# Designing a nanobody against acyl carrier protein

The target was acyl carrier protein from Gammaproteobacteria.

Target sequence: MTSIQNQIEELLGTFWDEREIAIASDPTSINDLGAPMDSLTACEAMIDIDVIVGKKVPVEVVIRNGGYESRDQFIQQVTEGVLTYLGKGNE

Starting nanobody, numbered sequentially: QVQLVESGGGLVQVGGSLRLSCVVSGSVFRLADIGWYRQAPGKRREMVADISAGGDIDYAGSVKGRFTISRDNAKKTSYLQMNNVKPEDTGVYYCRLQGGLEYWGQGTQVTVSS

This is the structural model for those sequences.
């Protein structure tokens, strides 16, 4: 059984990798604003996250406004935000 | 929103074959279980086949040996190969994506002519 943390991390990695291919094929893409993944694009990942965790996780409490500069930053920070939200819901 | 779109339904003669497809939007596809269900008029929706994210497969007894479920993670698509179809196989076939939440497609009609 894969833990919920591992499932979130695997999802976010897949999401990033799919977006990285799209960005590479269009060098004038929206990510030219200095971040490999902008916050609007990152919010789309939350649709997939909701499926995994079994409930709606608010994008505004998880996704940072400035977007993400690396794959590792995206995975780490979004995973932490999701797990923190889920822990708060249990309290 | 995660969307599931079934296709490939239609009219097929008894004993014939038909292949259904379910295309799923979103990166979650490879992490979710995919199932095929069917519903005949006036009856409850019933499971036909299920394939887990890890590739474990289960079939309803009524279709085992005749139907084959598969998934292609690169195309975010599940297939249901229906062989040696019977009149009892007539109905609307739905694709189901199951993680912590579940999502359903709109369905595709399969009609087996006797």
């Amino acid at each position: 059984m894969t833990s919920i943390q591992n499932q979130i991390e695997e999802l976010l990695g897949t999401f990033w990798d799919e977006r990285e291919i799209a960005i590479a094929s269009d060098p004038t893409s929206i990510n030219d604003l200095g971040a490999p993944m902008d916050s609007l694009t990152a919010c789309e990942a939350m649709i997939d996250i909701d499926v995994i965790v079994g409930k709606k996780v608010p994008v505004e409490v998880v996704i940072r406004n400035g977007g993400y500069e690396s794959r590792d930053q995206f995975i780490q920070q979004v995973t932490e935000g999701v797990l923190t939200y889920l822990g708060k819901g249990n309290e | 929103q995660v969307q599931l779109v079934e296709s490939g339904g239609g009219l097929v003669q008894v004993g014939g074959s038909l292949r259904l497809s379910c295309v799923v939007s979103g990166s979650v596809f490879r992490l979710a279980d995919i199932g095929w269900y069917r519903q005949a008029p006036g009856k409850r929706r019933e499971m036909v086949a299920d394939i887990s994210a890890g590739g474990d497969i289960d079939y309803a007894g009524s279709v085992k040996g005749r139907f084959t479920i598969s998934r292609d993670n690169a195309k975010k698509t599940s297939y249901l190969q229906m062989n040696n179809v019977k009149p009892e196989d007539t109905g609307v076939y739905y694709c189901r994506l199951q993680g912590g939440l579940e999502y359903w497609g709109q369905g595709t009609q399969v009609t087996v002519s006797s």

All structures and outcomes here were predicted computationally, and none was checked by experiment.

## The loops around target Asp48 and Val51

Step 1 made Q98D, G99A and E102D in CDR3. Gly99 had grazed target Val51, while Gln98 and Glu102 had no steady contacts. Predicted affinity fell sharply against the starting sequence, which remained the working design. No reliable pose emerged, and the sparse original contacts did not explain why.

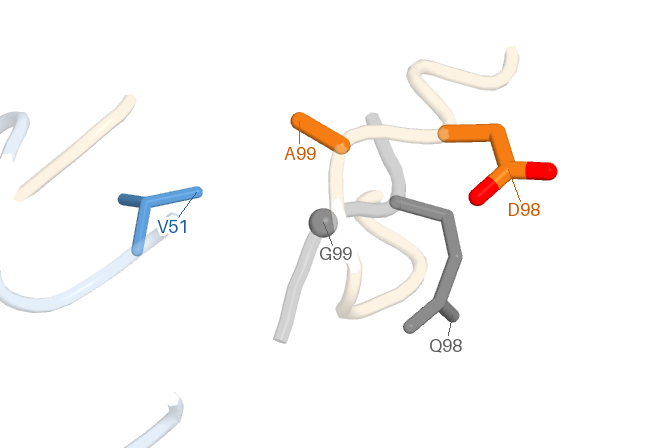
G99A and Q98D near target Val51, with old side chains gray, new ones orange and target residues blue. Each close-up shows one of several predicted models, with close polar atoms joined by dashes; the discussion ignores those that don't recur across predictions.

Step 2 tried V28N, G99I and G100V. Val28 in CDR1 had packed against target Asp48, Val51 and Ile52, with a backbone hydrogen bond to Asp48. Gly100 had bonded backbone to backbone with Val51, beside Gly99. The edits likely disfavored complex formation strongly, leaving no dependable pose. Asparagine may have suited the greasy patch poorly, or branched residues may have strained CDR3.

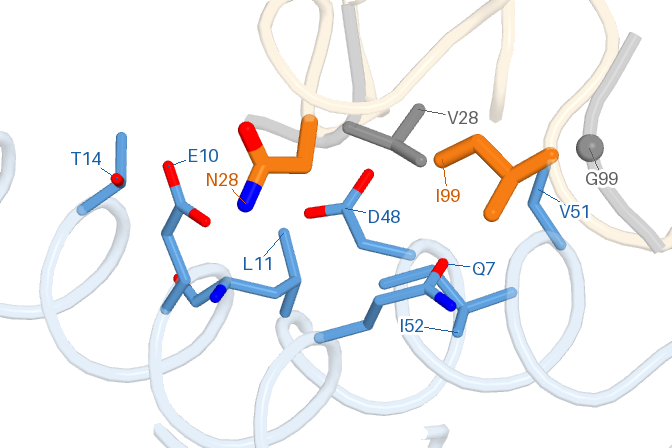
V28N and G99I on the earlier pose, near target Asp48, Val51 and Ile52.

Step 3 combined S27T, V28F, G100R and Y103D. Ser27 had touched target Phe15 and hydrogen-bonded to Glu18 and Asp48, while Val28, Gly100 and Tyr103 all met target Val51. The variant was predicted to underperform the working design badly and could not be placed reliably. Added bulk and charge around Val51 were plausible causes.

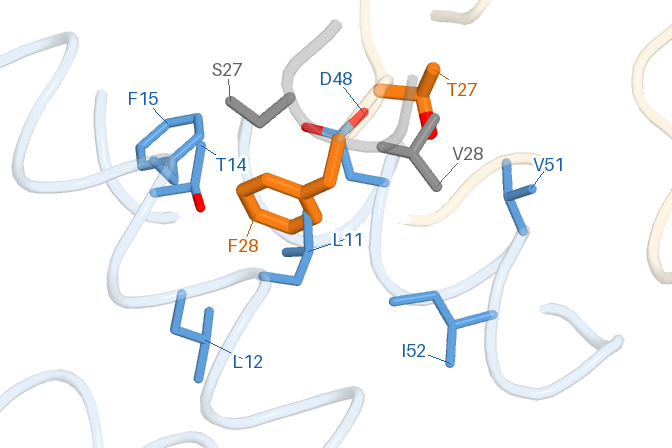
V28F and S27T on the earlier pose, near target Phe15, Asp48 and Val51.

Step 4 made G26Y, V28I and G100Y. Gly26 had brushed target Asp48, and the other two had contacted Val51. Modelled affinity dropped steeply, with no clear pose. Glycine permits backbone shapes that other residues resist, so losing Gly100 may have disrupted its hydrogen bond.

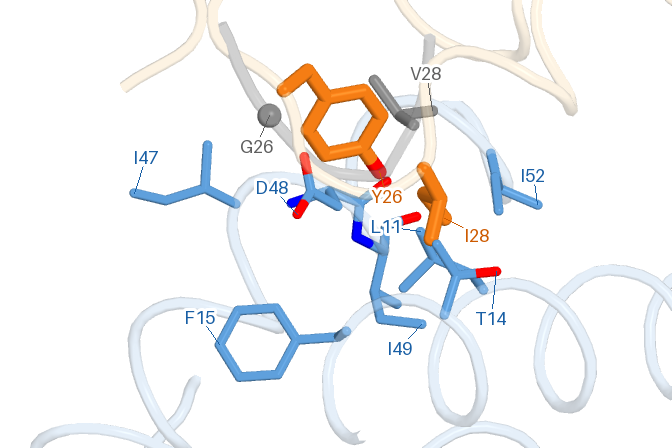
V28I and G26Y on the earlier pose, near target Ile47, Asp48 and Ile52.

## CDR1 on the target's first helix, and the CDR3 edge

Step 5 introduced R30Y, L31S and Y103K. Arg30 had rested on target Thr14, Leu31 on Glu10 and Leu11, and Tyr103 on Val51. Complex formation was predicted to suffer greatly, and no pose was convincing. Serine and lysine probably covered the nonpolar surfaces less well.

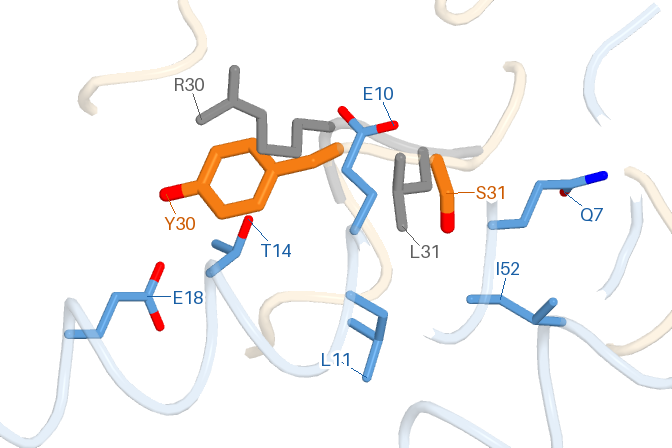
L31S and R30Y on the earlier pose, near target Glu10, Leu11 and Thr14.

Step 6 tested V28I, I57T and L101Y. Val28 had sat on target Asp48, Val51 and Ile52, and Ile57 in CDR2 had no steady contact. Leu101 had touched target Val51 and Gly54, with a backbone bond to Val51. The variant was predicted to perform like the working design and was not kept. Ile28 preserved valine's contacts, suggesting room for a slightly larger aliphatic residue. Tyr101 lay against target Gly54 and Lys55 without the backbone bond, while binder Val2 picked up Val51, perhaps compensating.

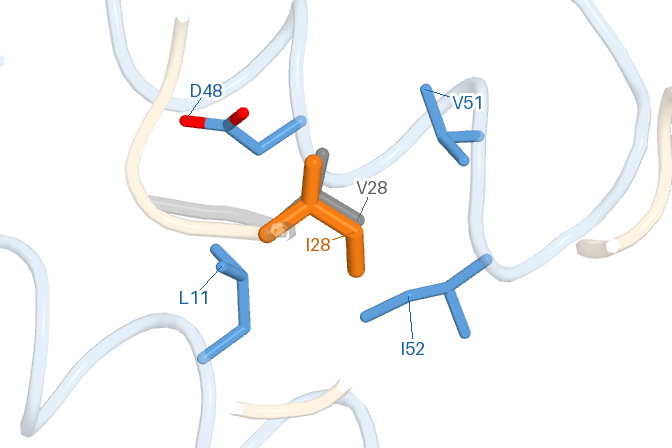
V28I beside target Leu11, Asp48, Val51 and Ile52.

Step 7 made L97I, G99N, G100D and L101F. Leu97 and Gly99 had skimmed target Val51, and the other two had bonded to its backbone. Computed affinity decreased greatly, without a trustworthy pose. Asp100 both removed the glycine and brought negative charge toward an acidic target, either of which could have hurt.

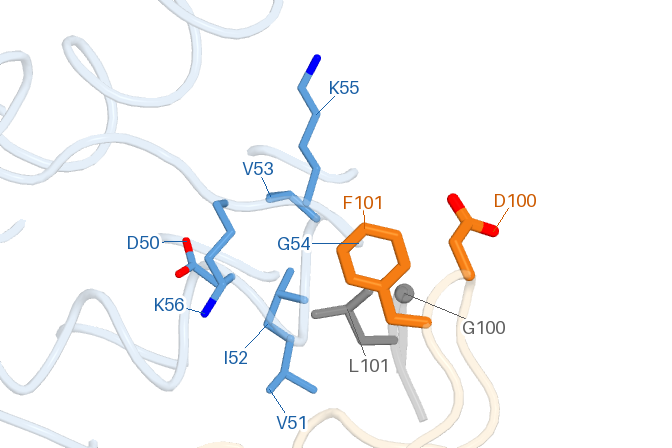
L101F and G100D near target Asp50, Val51 and Gly54.

Step 8 applied S27F, R30N, L31V and L101E, whose original residues had touched target Phe15, Thr14, Leu11 and Val51, respectively. The set likely weakened complex formation severely, and no pose was dependable. The shorter residues at 30 and 31 may have fallen short of the helix.

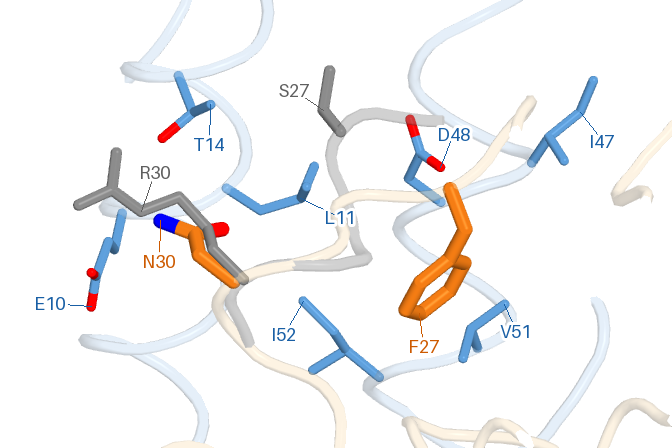
S27F and R30N on the earlier pose, near target Leu11, Thr14 and Asp48.

Step 9 tried S27T, V28A, L97Y and G100S. Ser27 and Val28 had bonded to target Asp48, while Leu97 and Gly100 met Val51. In the prediction, the binder trailed the working design by far and lacked a clear pose. Alanine offered less packing surface, and even serine may have been unwelcome at 100.

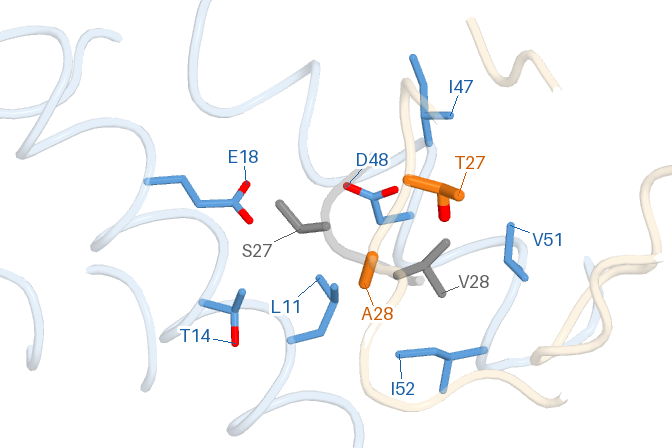
S27T and V28A on the earlier pose, near target Glu18, Asp48 and Val51.

Step 10 made R30Y, I34V and L101N. Arg30 had touched target Thr14, Leu101 had met Val51 and Gly54, and Ile34 had no steady partner. Predicted affinity fell a long way, with no reliable placement. R30Y, shared with step 5, was one suspect, since it removed a positive charge near an acidic helix.

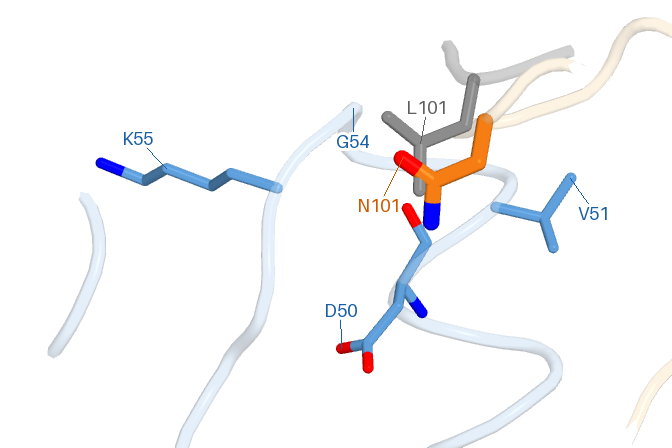
L101N on the earlier pose, near target Val51 and Gly54.

Step 11 combined S27M, L31R, L97K and L101M. Ser27 and Leu31 had contacted the target's first helix, and the CDR3 leucines had reached Val51. The edits likely disfavored complex formation heavily, and the pose was unresolved. Charged residues beside target Leu11 and Val51 may have been costly.

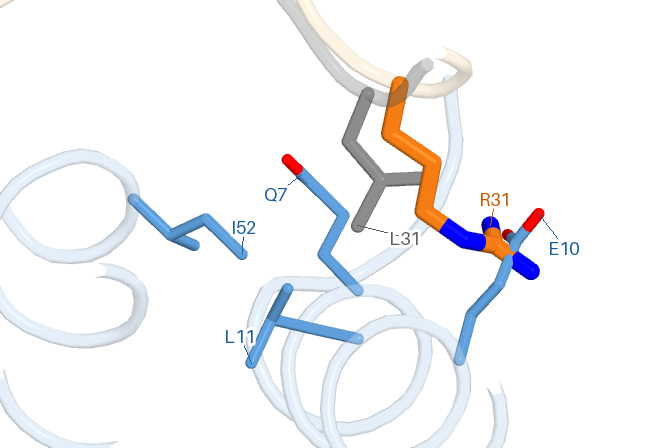
L31R on the earlier pose, near target Glu10 and Leu11.

Step 12 tested G26S, L31F, L101M and Y103Q. Gly26 had grazed target Asp48, Leu31 had covered Glu10 and Leu11, and the other two had touched Val51. The binder was predicted to underperform the working design, plainly though less severely than the earlier losses. Its pose was uncertain too. Phenylalanine kept position 31 nonpolar, but its shape, or the loss of Tyr103, may have spoiled the packing.

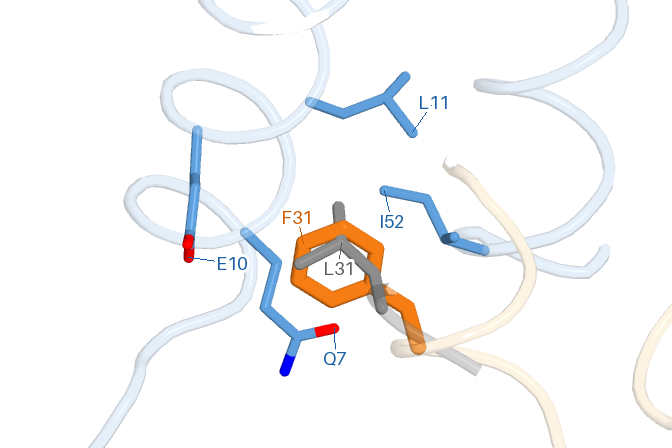
L31F near target Gln7, Glu10, Leu11 and Ile52.

## Both loops across the target's helical face

Step 13 made G26I, R30L, G100K and L101I. Gly26 had brushed target Asp48, Arg30 had met Thr14, and the CDR3 pair had bonded to Val51. Modelled affinity decreased sharply, with no credible pose. Losing Arg30 or Gly100 could have been responsible.

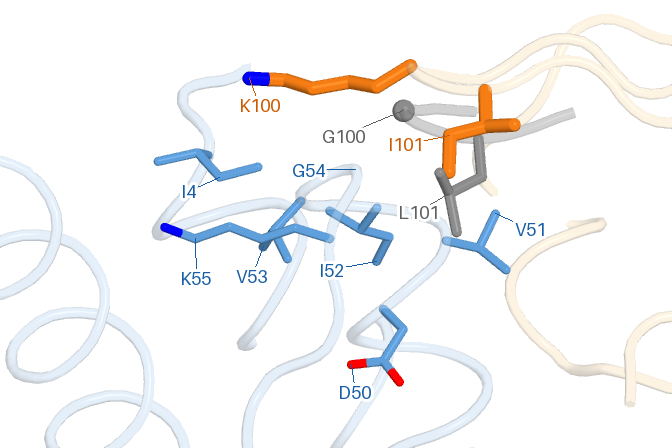
L101I and G100K near target Val51, Ile52 and Gly54.

Step 14 introduced G26L, S27L, A32F and L101K. Gly26 had grazed target Asp48, and Ser27 had contacted Phe15, Glu18 and Asp48. Ala32 had no steady contact, while Leu101 had met Val51 and Gly54. The edits likely favored complex formation strongly, and all four entered the working design.

The pose shifted. Leu26 packed against target Asp48 and Val51. Leu27 gave up the Glu18 bond but lay on Phe15, Glu44 and Ile47, keeping its backbone bond to Asp48. Phe32 covered Asp48, Val51 and Ile52, the patch binder Val28 left as it moved to Leu11. Lys101 only skimmed Gly54, but Gly100 gained a backbone bond to Ile52 and binder Val2 reached Val51. Broader nonpolar coverage by CDR1 probably drove the gain, though no edit was isolated.

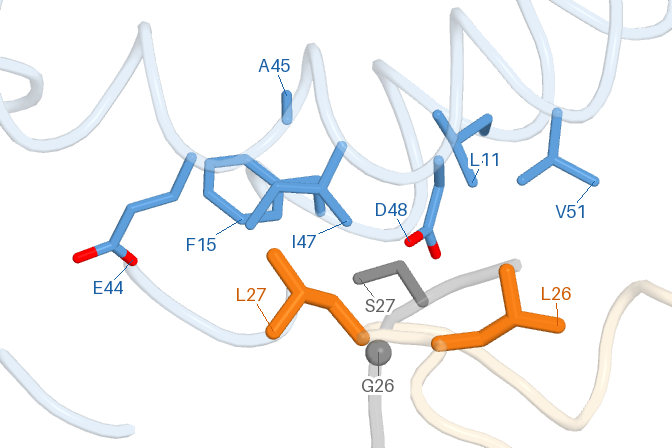
S27L and G26L near target Phe15, Glu44, Ile47, Asp48 and Val51.

Step 15 tried R30Y, L31T and G100K. In the shifted pose, Arg30 had formed a salt bridge with target Glu18, Leu31 had covered Glu10, Leu11 and Thr14, and Gly100 had bonded to Val51 and Ile52. The variant was predicted to fall far below the working design and had no reliable pose. Tyrosine could not replace the salt bridge, and the other edits may have disturbed packing and backbone pairing.

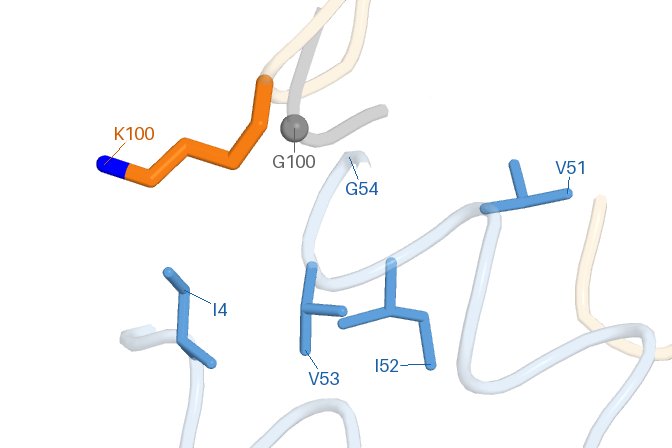
G100K near target Val51, Ile52 and Gly54.

Step 16 made L26Y, G99P and K101T. Leu26 had packed against target Asp48 and Val51, Gly99 had brushed Val51 and Ile52, and Lys101 had grazed Gly54. Computed affinity dropped steeply, with no clear pose. Tyrosine may have been too large, or proline may have distorted the backbone next to Gly100.

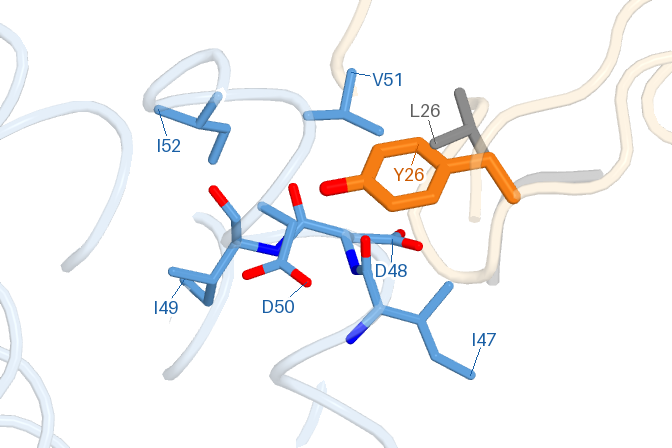
L26Y on the earlier pose, near target Asp48 and Val51.

Step 17 applied D58E, Q98E and G99A. Asp58 and Gln98 had no steady contacts, and Gly99 had lightly touched target Val51 and Ile52. Complex formation was predicted to improve clearly, and all three edits were kept. Neither glutamate made steady contact, but Ala99 packed against Val51 and binder Tyr103 gained a hydrogen bond to the Val51 backbone. The added methyl group plausibly helped. However, G99A had also been part of the loss in step 1, so any benefit may have depended on the shifted pose or the accompanying edits.

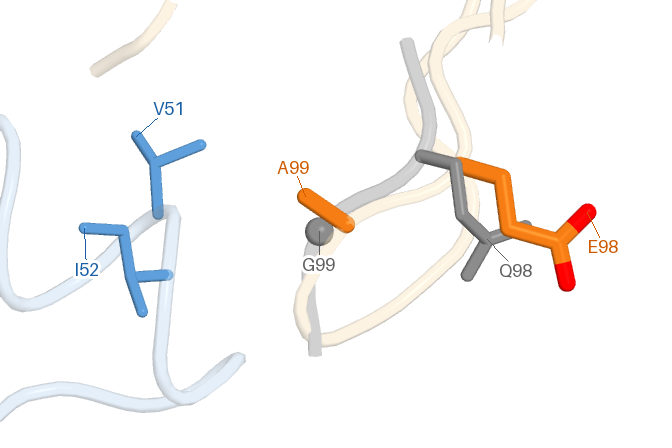
G99A and Q98E near target Val51 and Ile52.

## The whole interface

The best design came from step 17 and carried G26L, S27L, A32F, D58E, Q98E, G99A and L101K. It was predicted to bind far better than the start, with moderate confidence in the interface.

Final sequence: QVQLVESGGGLVQVGGSLRLSCVVSLLVFRLFDIGWYRQAPGKRREMVADISAGGDIEYAGSVKGRFTISRDNAKKTSYLQMNNVKPEDTGVYYCRLEAGKEYWGQGTQVTVSS

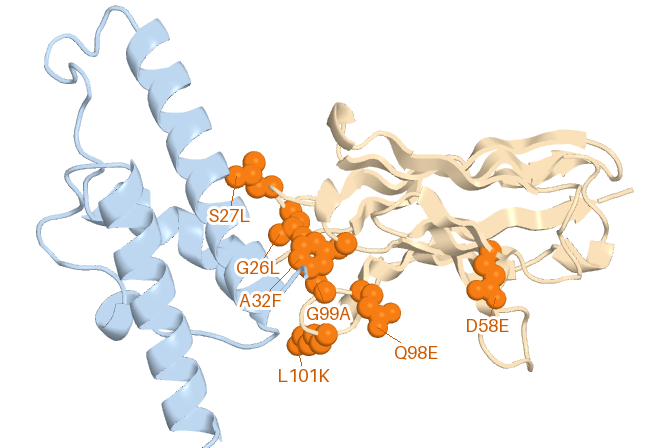
The final complex, with the target pale blue, the binder pale orange and changed side chains as orange spheres.

The predictions favored nonpolar coverage of two target patches. Around Asp48, Val51 and Ile52, the final binder used Val2, Leu26, Phe32, Ala99 and Tyr103. Along the first helix, from Gln7 to Phe15, it used the aliphatic Leu27, Val28 and Leu31, with Phe32 also reaching Gln7.

Polar contacts completed the fit. The backbone of Leu27 bonded to target Asp48, and Gly100 paired with the backbone of Val51 and Ile52. Arg30 supplied a positive charge, ending in a salt bridge with target Glu10 and a hydrogen bond to Thr14. Position 101 looked more tolerant, since tyrosine appeared in a neutral step and lysine in a gain.

The predictions argued against replacing Arg30, Leu31, Gly100 or Tyr103, and against aromatic residues at 26 to 28 or proline at 99. Every variant with such an edit lost ground, but each carried other edits too, so these remained patterns and not isolated effects.